# Tuning a minibinder against a Streptomyces endonuclease VII domain-containing protein

The starting design is a 69-residue helical minibinder that sits on an endonuclease VII domain-containing protein from Streptomyces. All structures and outcomes here are computed, and none comes from an assay.

Target: MSETSLLKACSACRETKPISDFYMQSTNPDSRVYGRPQGRCKRCVGKQTGAYQRANQQRTAERRRSWWLKTQFDITVEDYDRMLAEQGGVCAICSGPPEGSRWKQFHVDHCHTTGRVRGLLCGRCNRGMGYLCDDSEIALRAAQYLSGEDEA

Starting binder: NREKREALNRFLRYVRDNGDAADPETLLALVSRTIEFSDADVAELMRLAEEDPYGLAAFVHDKAQAQMQ

Modelled complex:
Amino acid sequence: MSETSLLKACSACRETKPISDFYMQSTNPDSRVYGRPQGRCKRCVGKQTGAYQRANQQRTAERRRSWWLKTQFDITVEDYDRMLAEQGGVCAICSGPPEGSRWKQFHVDHCHTTGRVRGLLCGRCNRGMGYLCDDSEIALRAAQYLSGEDEA
Amino acid sequence: NREKREALNRFLRYVRDNGDAADPETLLALVSRTIEFSDADVAELMRLAEEDPYGLAAFVHDKAQAQMQ
């Protein structure tokens, strides 16, 4: 019964709701607005804040990605997308999706000596190359070992 | 300021070379002696290390740049 004794209309959605559905304007007892509820209900405040934050985060993420690719690999987002398309949208080694990456993106693989970008790899293949010391001779011997052709 | 720049460069190189294999504890260790991070900053760094590598690199870069002025 008492939960509906104080009601207020939300200025955004126009629904009449209990005062408990509104944030207070201030928690400071010395504030001139202390004890006053906000005009928008908690739900409408959350919708507006969430939508704004998501748009801002996406725009910022695009700038950060461009910055990272340019500064670390001297490539553009367009270069990345072109390499991915040339690889058929899959890992250059295993032809799989970006498995084994918590970031769910293909890693930009590059030669540590020359800096040249070699291609885009899933997390497993990227780590696998590192475990084989990024050494083609070691990788070749590993392949021969698995097939049973080594030291015939 | 030279020490901060060197620490930042080692950090960025580590992220570049290791991708998601970059261990968050190692990432923090590379920069924590040289670049000042609050408790909130460390929490944000750990979150970005799991969720957003581009955001991680930018966060540490911006934090270091602010302290070199």
């Amino acid at each position: 019964m008492s939960e509906t004794s104080l009601l207020k209309a939300c200025s955004a959605c126009r629904e009449t709701k209990p005062i408990s559905d509104f944030y207070m304007q201030s928690t400071n007892p010395d504030s001139r607005v202390y004890g006053r509820p906000q005009g928008r209900c908690k739900r409408c405040v959350g919708k507006q804040t969430g939508a704004y934050q998501r748009a801002n985060q996406q725009r910022t993420a695009e700038r950060r990605r461009s910055w990272w690719l340019k500064t670390q690999f001297d490539i553009t987002v367009e270069d990345y997308d072109r390499m991915l398309a040339e690889q058929g949208g899959v890992c250059a080694i295993c032809s799989g999706p970006p498995e084994g990456s918590r970031w769910k993106q293909f890693h930009v693989d590059h030669c540590h000596t020359t800096g040249r970008v070699r291609g885009l790899l899933c997390g497993r293949c990227n780590r696998g190359m590192g475990y084989l010391c990024d050494d083609s001779e070691i990788a070749l011997r590993a392949a021969q070992y698995l097939s049973g052709e080594d030291e015939a | 300021n030279r020490e901060k720049r060197e620490a930042l460069n080692r950090f960025l190189r580590y992220v570049r070379d290791n991708g998601d294999a970059a261990d968050p504890e190692t990432l923090l260790a590379l920069v924590s002696r040289t670049i000042e991070f609050s408790d909130a900053d460390v929490a944000e760094l750990m979150r970005l290390a799991e969720e957003d590598p581009y955001g991680l690199a930018a966060f540490v870069h911006d934090k270091a740049q602010a302290q070199m002025q």

Binder helices 1 and 4 lie against a target helix bearing Arg64, Trp67 and Trp68. The loop after binder helix 1 meets the target loop containing Arg102 and Trp103, while the binder's Asp20 forms a salt bridge with target Arg127.

Each variant is built on and compared with the reference, meaning the best design so far. All changes are in the binder.

## 1. Asp20Leu and Pro53Phe

Asp20Leu with Pro53Phe is predicted to bind worse than the reference. Loop residue Asp20 has its salt bridge and hydrogen bonds to target Arg102, while Pro53 in helix 4 rests on target Trp103. The variant cannot be placed reliably. Losing the charge is a plausible cause, but Phe53 may contribute.

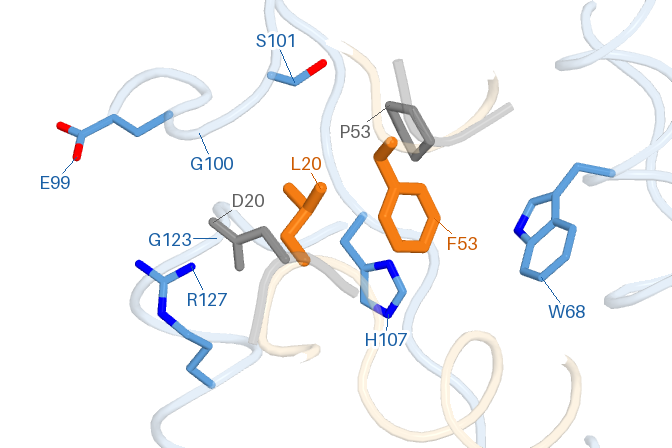
Asp20Leu and Pro53Phe near target Trp68, Ser101, His107 and Arg127, with old side chains gray, new ones orange and target residues blue. Only one of the repeated predictions is pictured each time, with dashes for its possible hydrogen bonds; some don't hold up in repeat predictions, and the text doesn't count them.

## 2. Pro53Gln

With Pro53Gln, predicted affinity increases. Glutamine keeps the contact with target Trp103, and binder Glu36 now reaches target Ser31. The binder does give up the Glu50 salt bridge to target Arg102 and the Tyr54 hydrogen bond to target Gln105. A flexible, polar side chain may suit this partly aromatic, partly polar spot. Gln53 is carried forward.

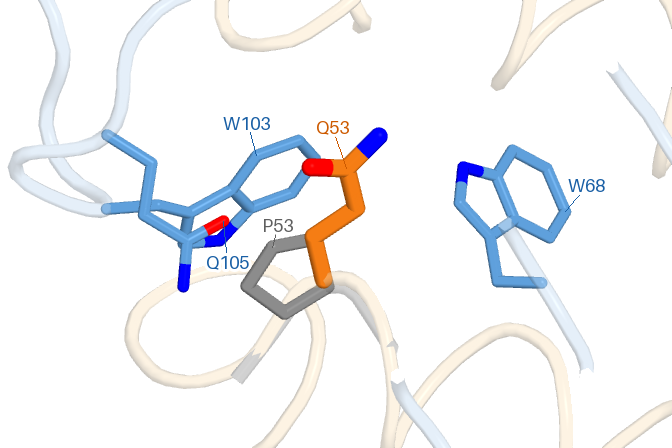
Pro53Gln beside target Trp68, Trp103 and Gln105, with the old binder laid onto the new pose.

## 3. Asp17Ser

Relative to the reference, Asp17Ser is expected to bind worse. Asp17 in helix 1 only grazes target His110 and His112, and serine makes no lasting contact. The acid may offer a weak attraction to those histidines that the shorter, neutral serine cannot.

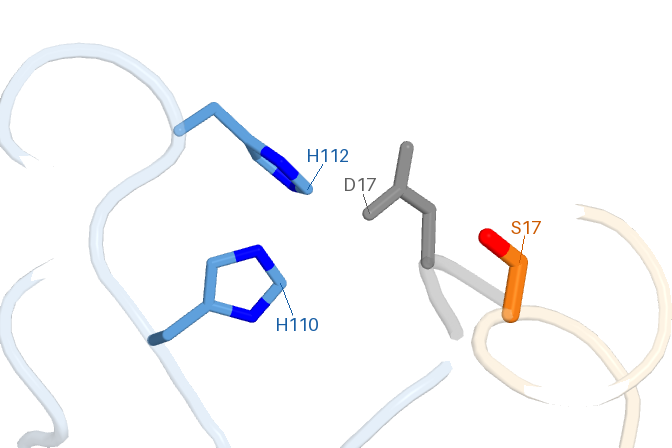
Asp17Ser with target His110 and His112.

## 4. Ala21Tyr, Ala22Ser and His61Leu

The modelled outcome of Ala21Tyr, Ala22Ser and His61Leu is weaker binding. In the loop, Tyr21 lies against target Gly123 and Arg127, where alanine made little contact, and Ser22 keeps the backbone hydrogen bond to target Arg102. Leu61 in helix 4 still touches target Trp67. However, binder Asp20 loses its salt bridge, perhaps because the tyrosine crowds target Arg127.

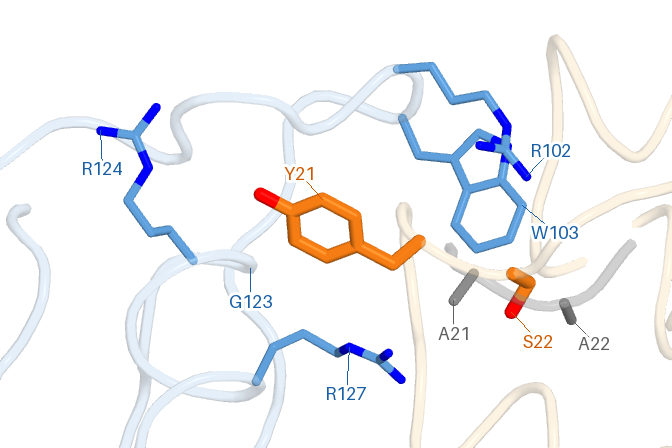
Ala21Tyr and Ala22Ser near target Arg102, Gly123 and Arg127.

## 5. Val15Asp, Ser32Ala and Asp52Leu

For predicted binding, Val15Asp with Ser32Ala and Asp52Leu is strongly detrimental. No dependable pose emerges. Val15 in helix 1 normally sits against target Trp68, whereas Ser32 in helix 2 and loop residue Asp52 only skim the target. A charge pressed against that aromatic ring is the likeliest problem, although no change is isolated.

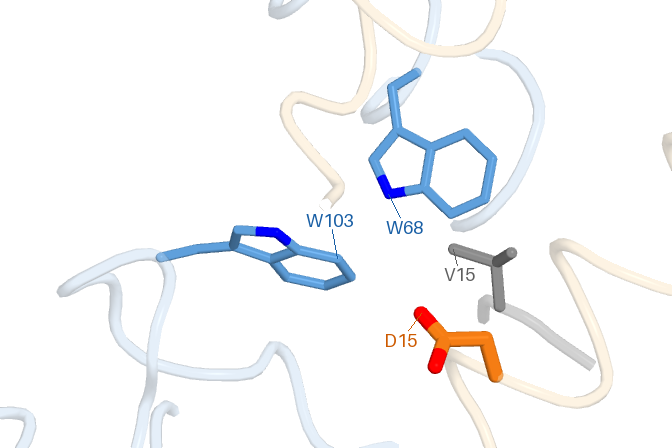
Val15Asp near target Trp68 and Trp103, with the variant laid onto the earlier design's pose.

## 6. Tyr54Trp

In the Tyr54Trp variant, the modelled interaction is weakened. Tyr54 in helix 4 fits among target Arg64, Arg65, Trp68 and Gln105. Tryptophan keeps Arg65 and Trp68 but trades the others for target Leu69 and Tyr80. Binder Asp20 also leaves target Trp103, and binder Ala57 leaves target Trp67, suggesting that the larger ring shifts the fit.

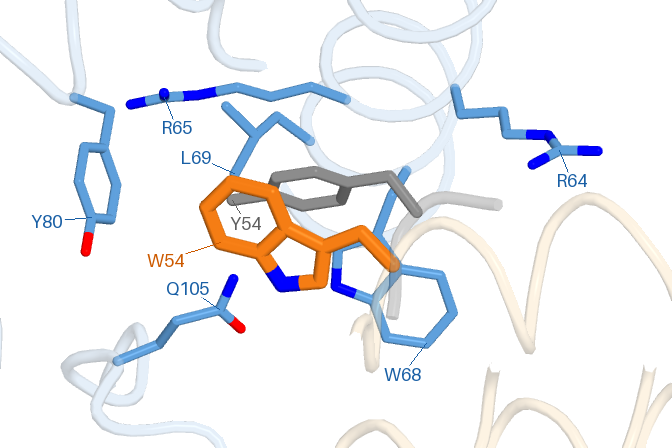
Tyr54Trp among target Arg64, Arg65, Trp68, Leu69, Tyr80 and Gln105.

## 7. Leu12Val and Gly55Trp

Leu12Val with Gly55Trp comes out far worse than the reference in predicted binding. Leu12 in helix 1 brushes target Trp67, Trp68 and Gln72, and Gly55 in helix 4 brushes target Arg64. The variant's position is uncertain. Valine has less reach and favors helices less than leucine, while tryptophan may not fit a glycine's space.

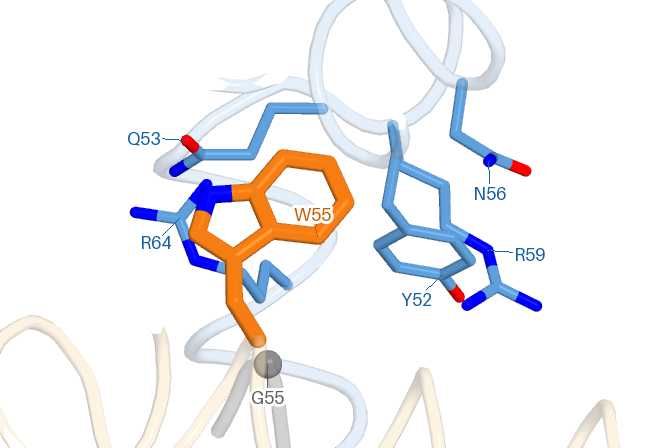
Gly55Trp near target Tyr52, Asn56, Arg59 and Arg64.

## 8. Asp23Pro and His61Lys

As a result of Asp23Pro and His61Lys, computed affinity rises. Position 23 has no stable target contact either way, but proline may stiffen the binding loop. Lys61 lies on target Trp67 as histidine did, and a long cationic side chain suits an indole ring.

Elsewhere, binder Leu12 gains contact with target Trp67 and binder Val15 with target Trp103, while the backbone of binder Gly19 hydrogen-bonds to target Arg102. Binder Ala58 loses its contact with target Trp67. Both changes are kept, with the credit unresolved between them.

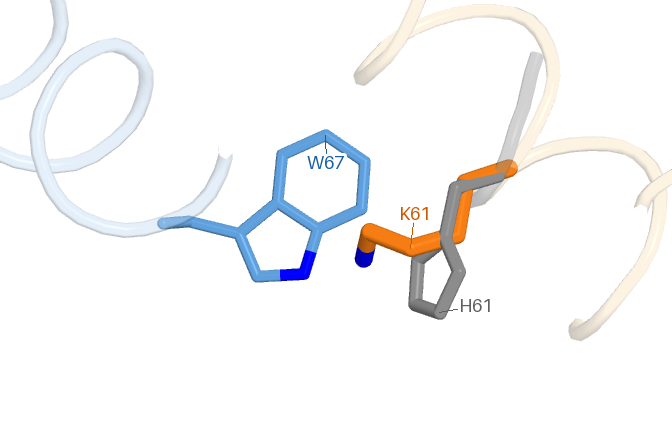
His61Lys beside target Trp67.

## 9. Leu27Phe and Phe37Met

Against the reference, Leu27Phe with Phe37Met is predicted to bind much worse. Leu27 in helix 2 grazes target Arg102 and phenylalanine does not, while loop position 37 stays off the target. Binder Gly19 and Asp20 lose backbone hydrogen bonds to target Arg102, so altered packing within the binder may be disturbing that loop.

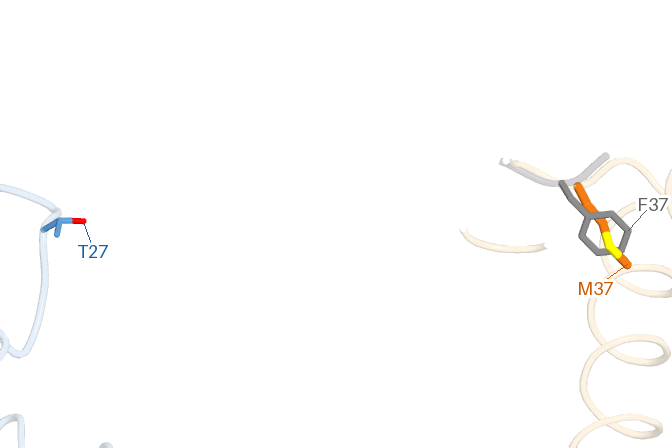
Phe37Met near target Thr27.

## 10. Ala40Arg and Glu50Asp

Ala40Arg and Glu50Asp, both in helix 3, bring no real change in predicted binding. Arg40 reaches target Tyr23 and Val45, which alanine did not, and binder Asp39 gains a hydrogen bond to the backbone of target Met24. Either acid at position 50 only skims target Arg102 and Trp103. The added peripheral contacts bring no evident net benefit, and the reference stays.

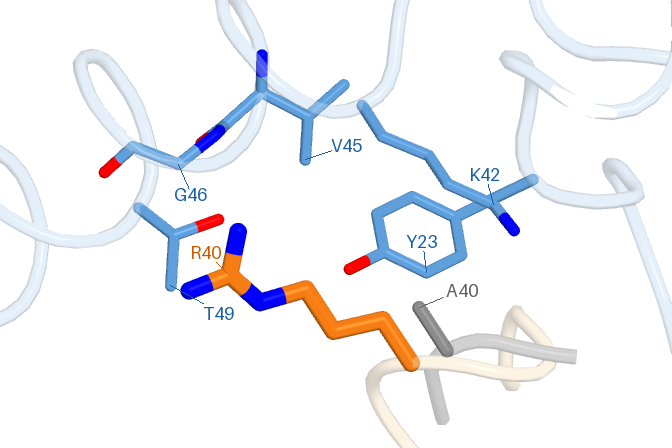
Ala40Arg near target Tyr23, Lys42 and Val45.

## 11. Arg33Glu, Phe37Leu and Gln53Phe

As far as modelled binding goes, Arg33Glu with Phe37Leu and Gln53Phe is very harmful. Glu33 in helix 2 and Leu37 gain backbone hydrogen bonds, to target Asn28 and to target Gln25 and Gln38 respectively. Phe53 touches target Trp68 and Trp103 but cannot make the hydrogen bond to target Gln105 that Gln53 has in the current reference.

Binder Val15 also loses both of those tryptophans, and binder Asp20 loses its backbone pairing with target Arg102. The new contacts seem to come at the expense of the central ones.

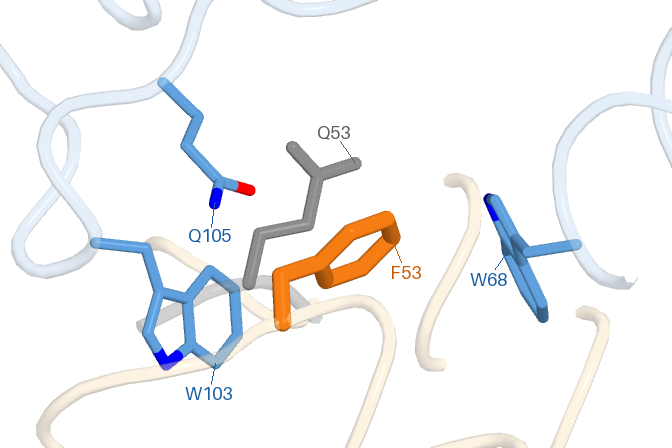
Gln53Phe beside target Trp68, Trp103 and Gln105.

## 12. Leu12Tyr, Ser38Trp and Ala58Trp

With Leu12Tyr, Ser38Trp and Ala58Trp, the predicted interaction is greatly weakened. Leu12 normally nestles against target Trp67 and Trp68, and Ala58 in helix 4 against target Arg64, while loop residue Ser38 has no regular partner. The variant finds no convincing pose, possibly because large rings overfill the close fit at 12 or 58.

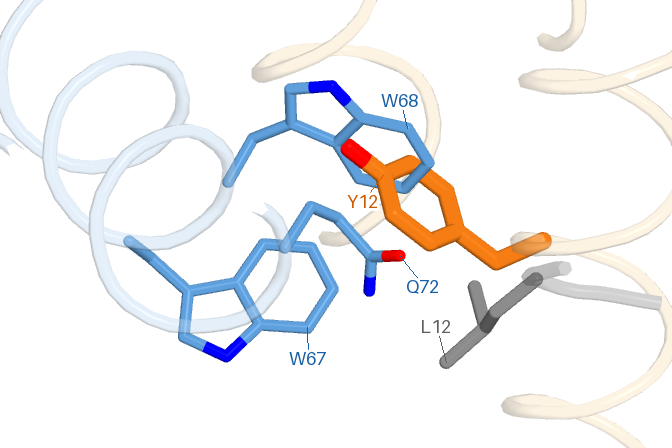
Leu12Tyr near target Trp67, Trp68 and Gln72, with the variant laid onto the earlier design's pose.

## 13. Asp20Ser, Glu36Arg and Ser38Ile

Asp20Ser with Glu36Arg and Ser38Ile is computed to bind far worse than the reference. Again the pose is unreliable. Loop residues Glu36 and Ser38 make no lasting contact in the reference, whereas Asp20 hydrogen-bonds to target His107 and pairs with target Arg127. Both variants that remove this acid lose their pose, which points to its importance, though each carries other changes.

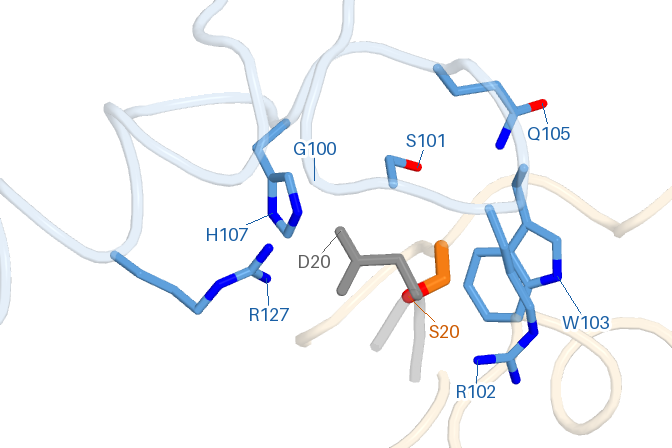
Asp20Ser near target Arg102, His107 and Arg127, with the variant laid onto the earlier design's pose.

## 14. Asn18Glu, Leu28Tyr and Phe59His

With Asn18Glu, Leu28Tyr and Phe59His, expected affinity increases. These sit in helices 1, 2 and 4, and none holds a contact with the target before or after. The contacts do not explain the gain, which may come from the binder's own fold or charge. All three are carried forward.

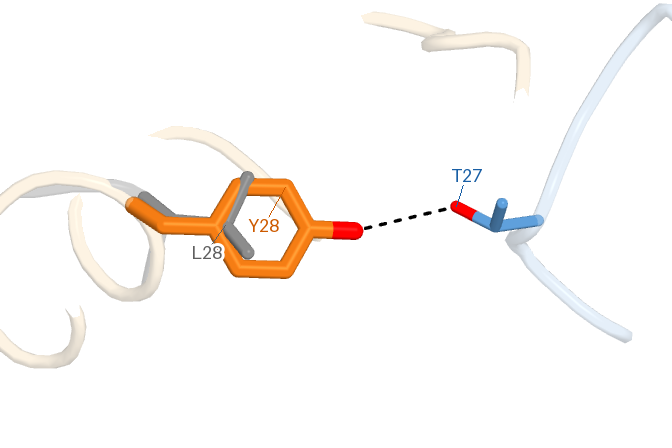
Leu28Tyr near target Thr27.

## 15. Ala21Ser, Leu27Met and Ala64Val

Relative to the reference, Ala21Ser with Leu27Met and Ala64Val is predicted to bind much worse. Positions 21 and 27 lose their faint contact with target Arg102, as well as binder Asp20 and Ala49 losing backbone hydrogen bonds to it. Binder position 64 in helix 4 stays off the target, so any effect of valine there is presumably indirect.

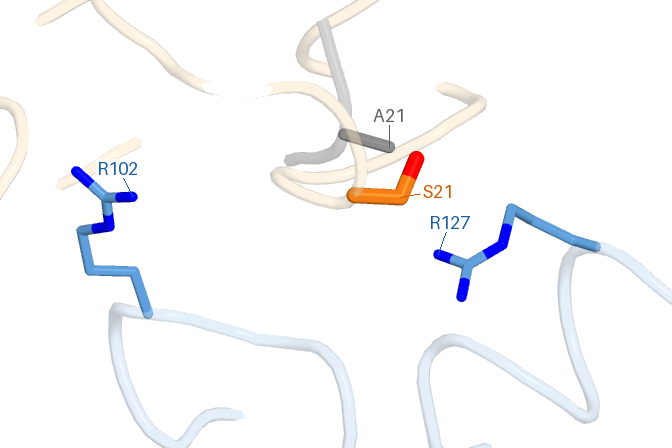
Ala21Ser near target Arg102 and Arg127.

## 16. Tyr14Phe and Ala21Ser

The computed outcome of Tyr14Phe with Ala21Ser is reduced binding. Position 14 in helix 1 remains clear of the target, and Ser21 grazes target Arg102 and Arg127 just as alanine does. The contacts offer no explanation.

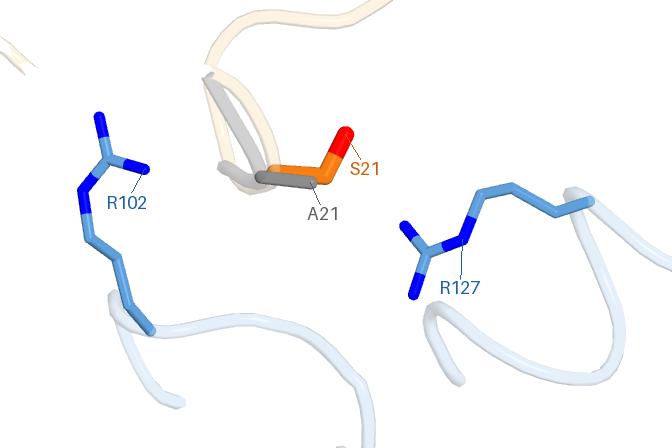
Ala21Ser with target Arg102 and Arg127.

## 17. Ala21Ser

For predicted binding, Ala21Ser alone is detrimental. The light contacts with target Arg102 and Arg127 are unchanged. The added hydroxyl may subtly alter the loop beside binder Asp20, but the contacts do not show it.

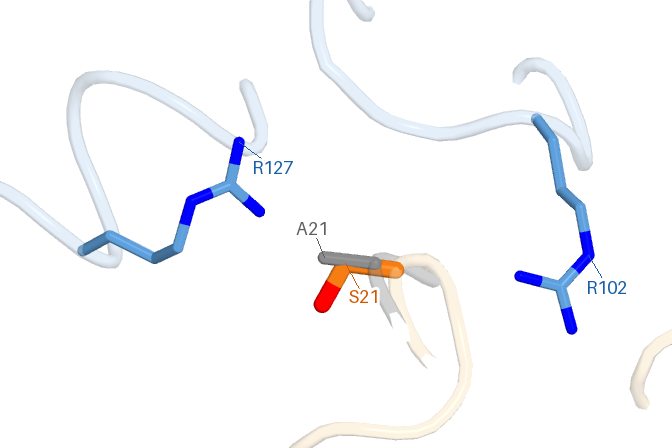
Ala21Ser beside target Arg102 and Arg127.

## 18. Tyr14Phe

In the Tyr14Phe variant, the modelled interaction is greatly weakened. Tyr14 has no stable target contact, yet removing its hydroxyl leaves the pose uncertain. It may support the binder's fold. Variant 16 has the same change and keeps its pose, however, so the size of the effect depends on context or is uncertain.

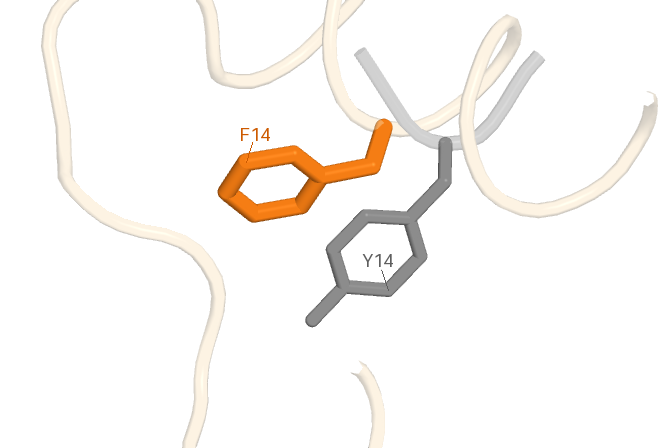
Tyr14Phe, with no target residue close enough to be drawn.

## 19. Ala21Ser and Leu27Met

Ala21Ser with Leu27Met is about equivalent to the reference in predicted binding, and is not kept. Both positions retain their light contacts, although binder Asp20 loses a backbone hydrogen bond to target Arg102. Met27 appears to offset the cost of Ser21. Variant 15 differs only by Ala64Val, which implicates that change in its large drop, perhaps because valine suits a helix less well than alanine.

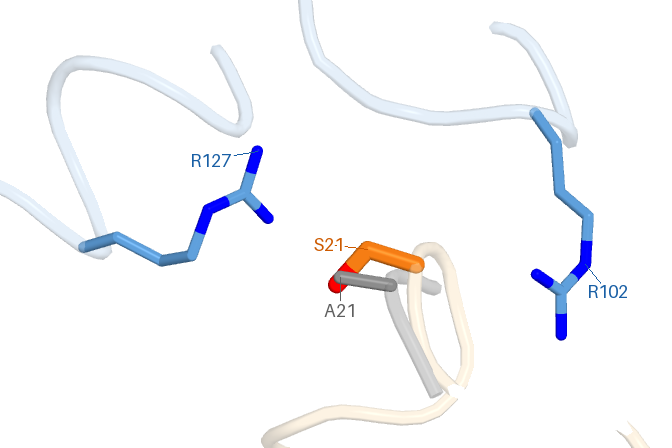
Ala21Ser next to target Arg102 and Arg127.

## What this target wants

The best design is variant 14, which carries Asn18Glu, Asp23Pro, Leu28Tyr, Pro53Gln, Phe59His and His61Lys. It is predicted to bind far better than the start, with a confidently modelled interface.

Final binder: NREKREALNRFLRYVRDEGDAAPPETLYALVSRTIEFSDADVAELMRLAEEDQYGLAAHVKDKAQAQMQ

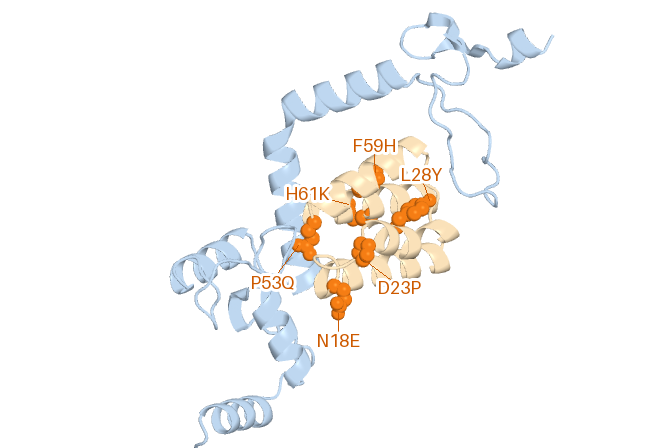
The final complex, with the target pale blue, the binder pale orange and side chains that differ from the start as orange spheres.

The predictions favor a close, mostly nonpolar fit around target Trp67 and Trp68. The binder supplies aliphatic Leu12 and Val15 and small Ala57, with the long side chains of Arg16 and Lys61 alongside and Ala58 against target Arg64. At binder position 54, tyrosine is preferred to the larger tryptophan. At 53, glutamine both touches the target's Trp68 and Trp103 and hydrogen-bonds to its Gln105.

They also favor an acid at binder position 20, facing target His107 and Arg127, and a loop shape that lets the backbone of binder Gly19, Asp20 and Ala22 hydrogen-bond to target Arg102. The backbone of binder Ala49 holds the same target loop. Binder Tyr14, Asp17 and Ala21 are worth keeping despite having little or no direct contact.

The models argue against trading these central contacts for peripheral ones, and against valine at binder position 64. Charge at binder position 15 and bulky rings at 12, 55 or 58 also look best avoided, though those changes appear only in combination with others.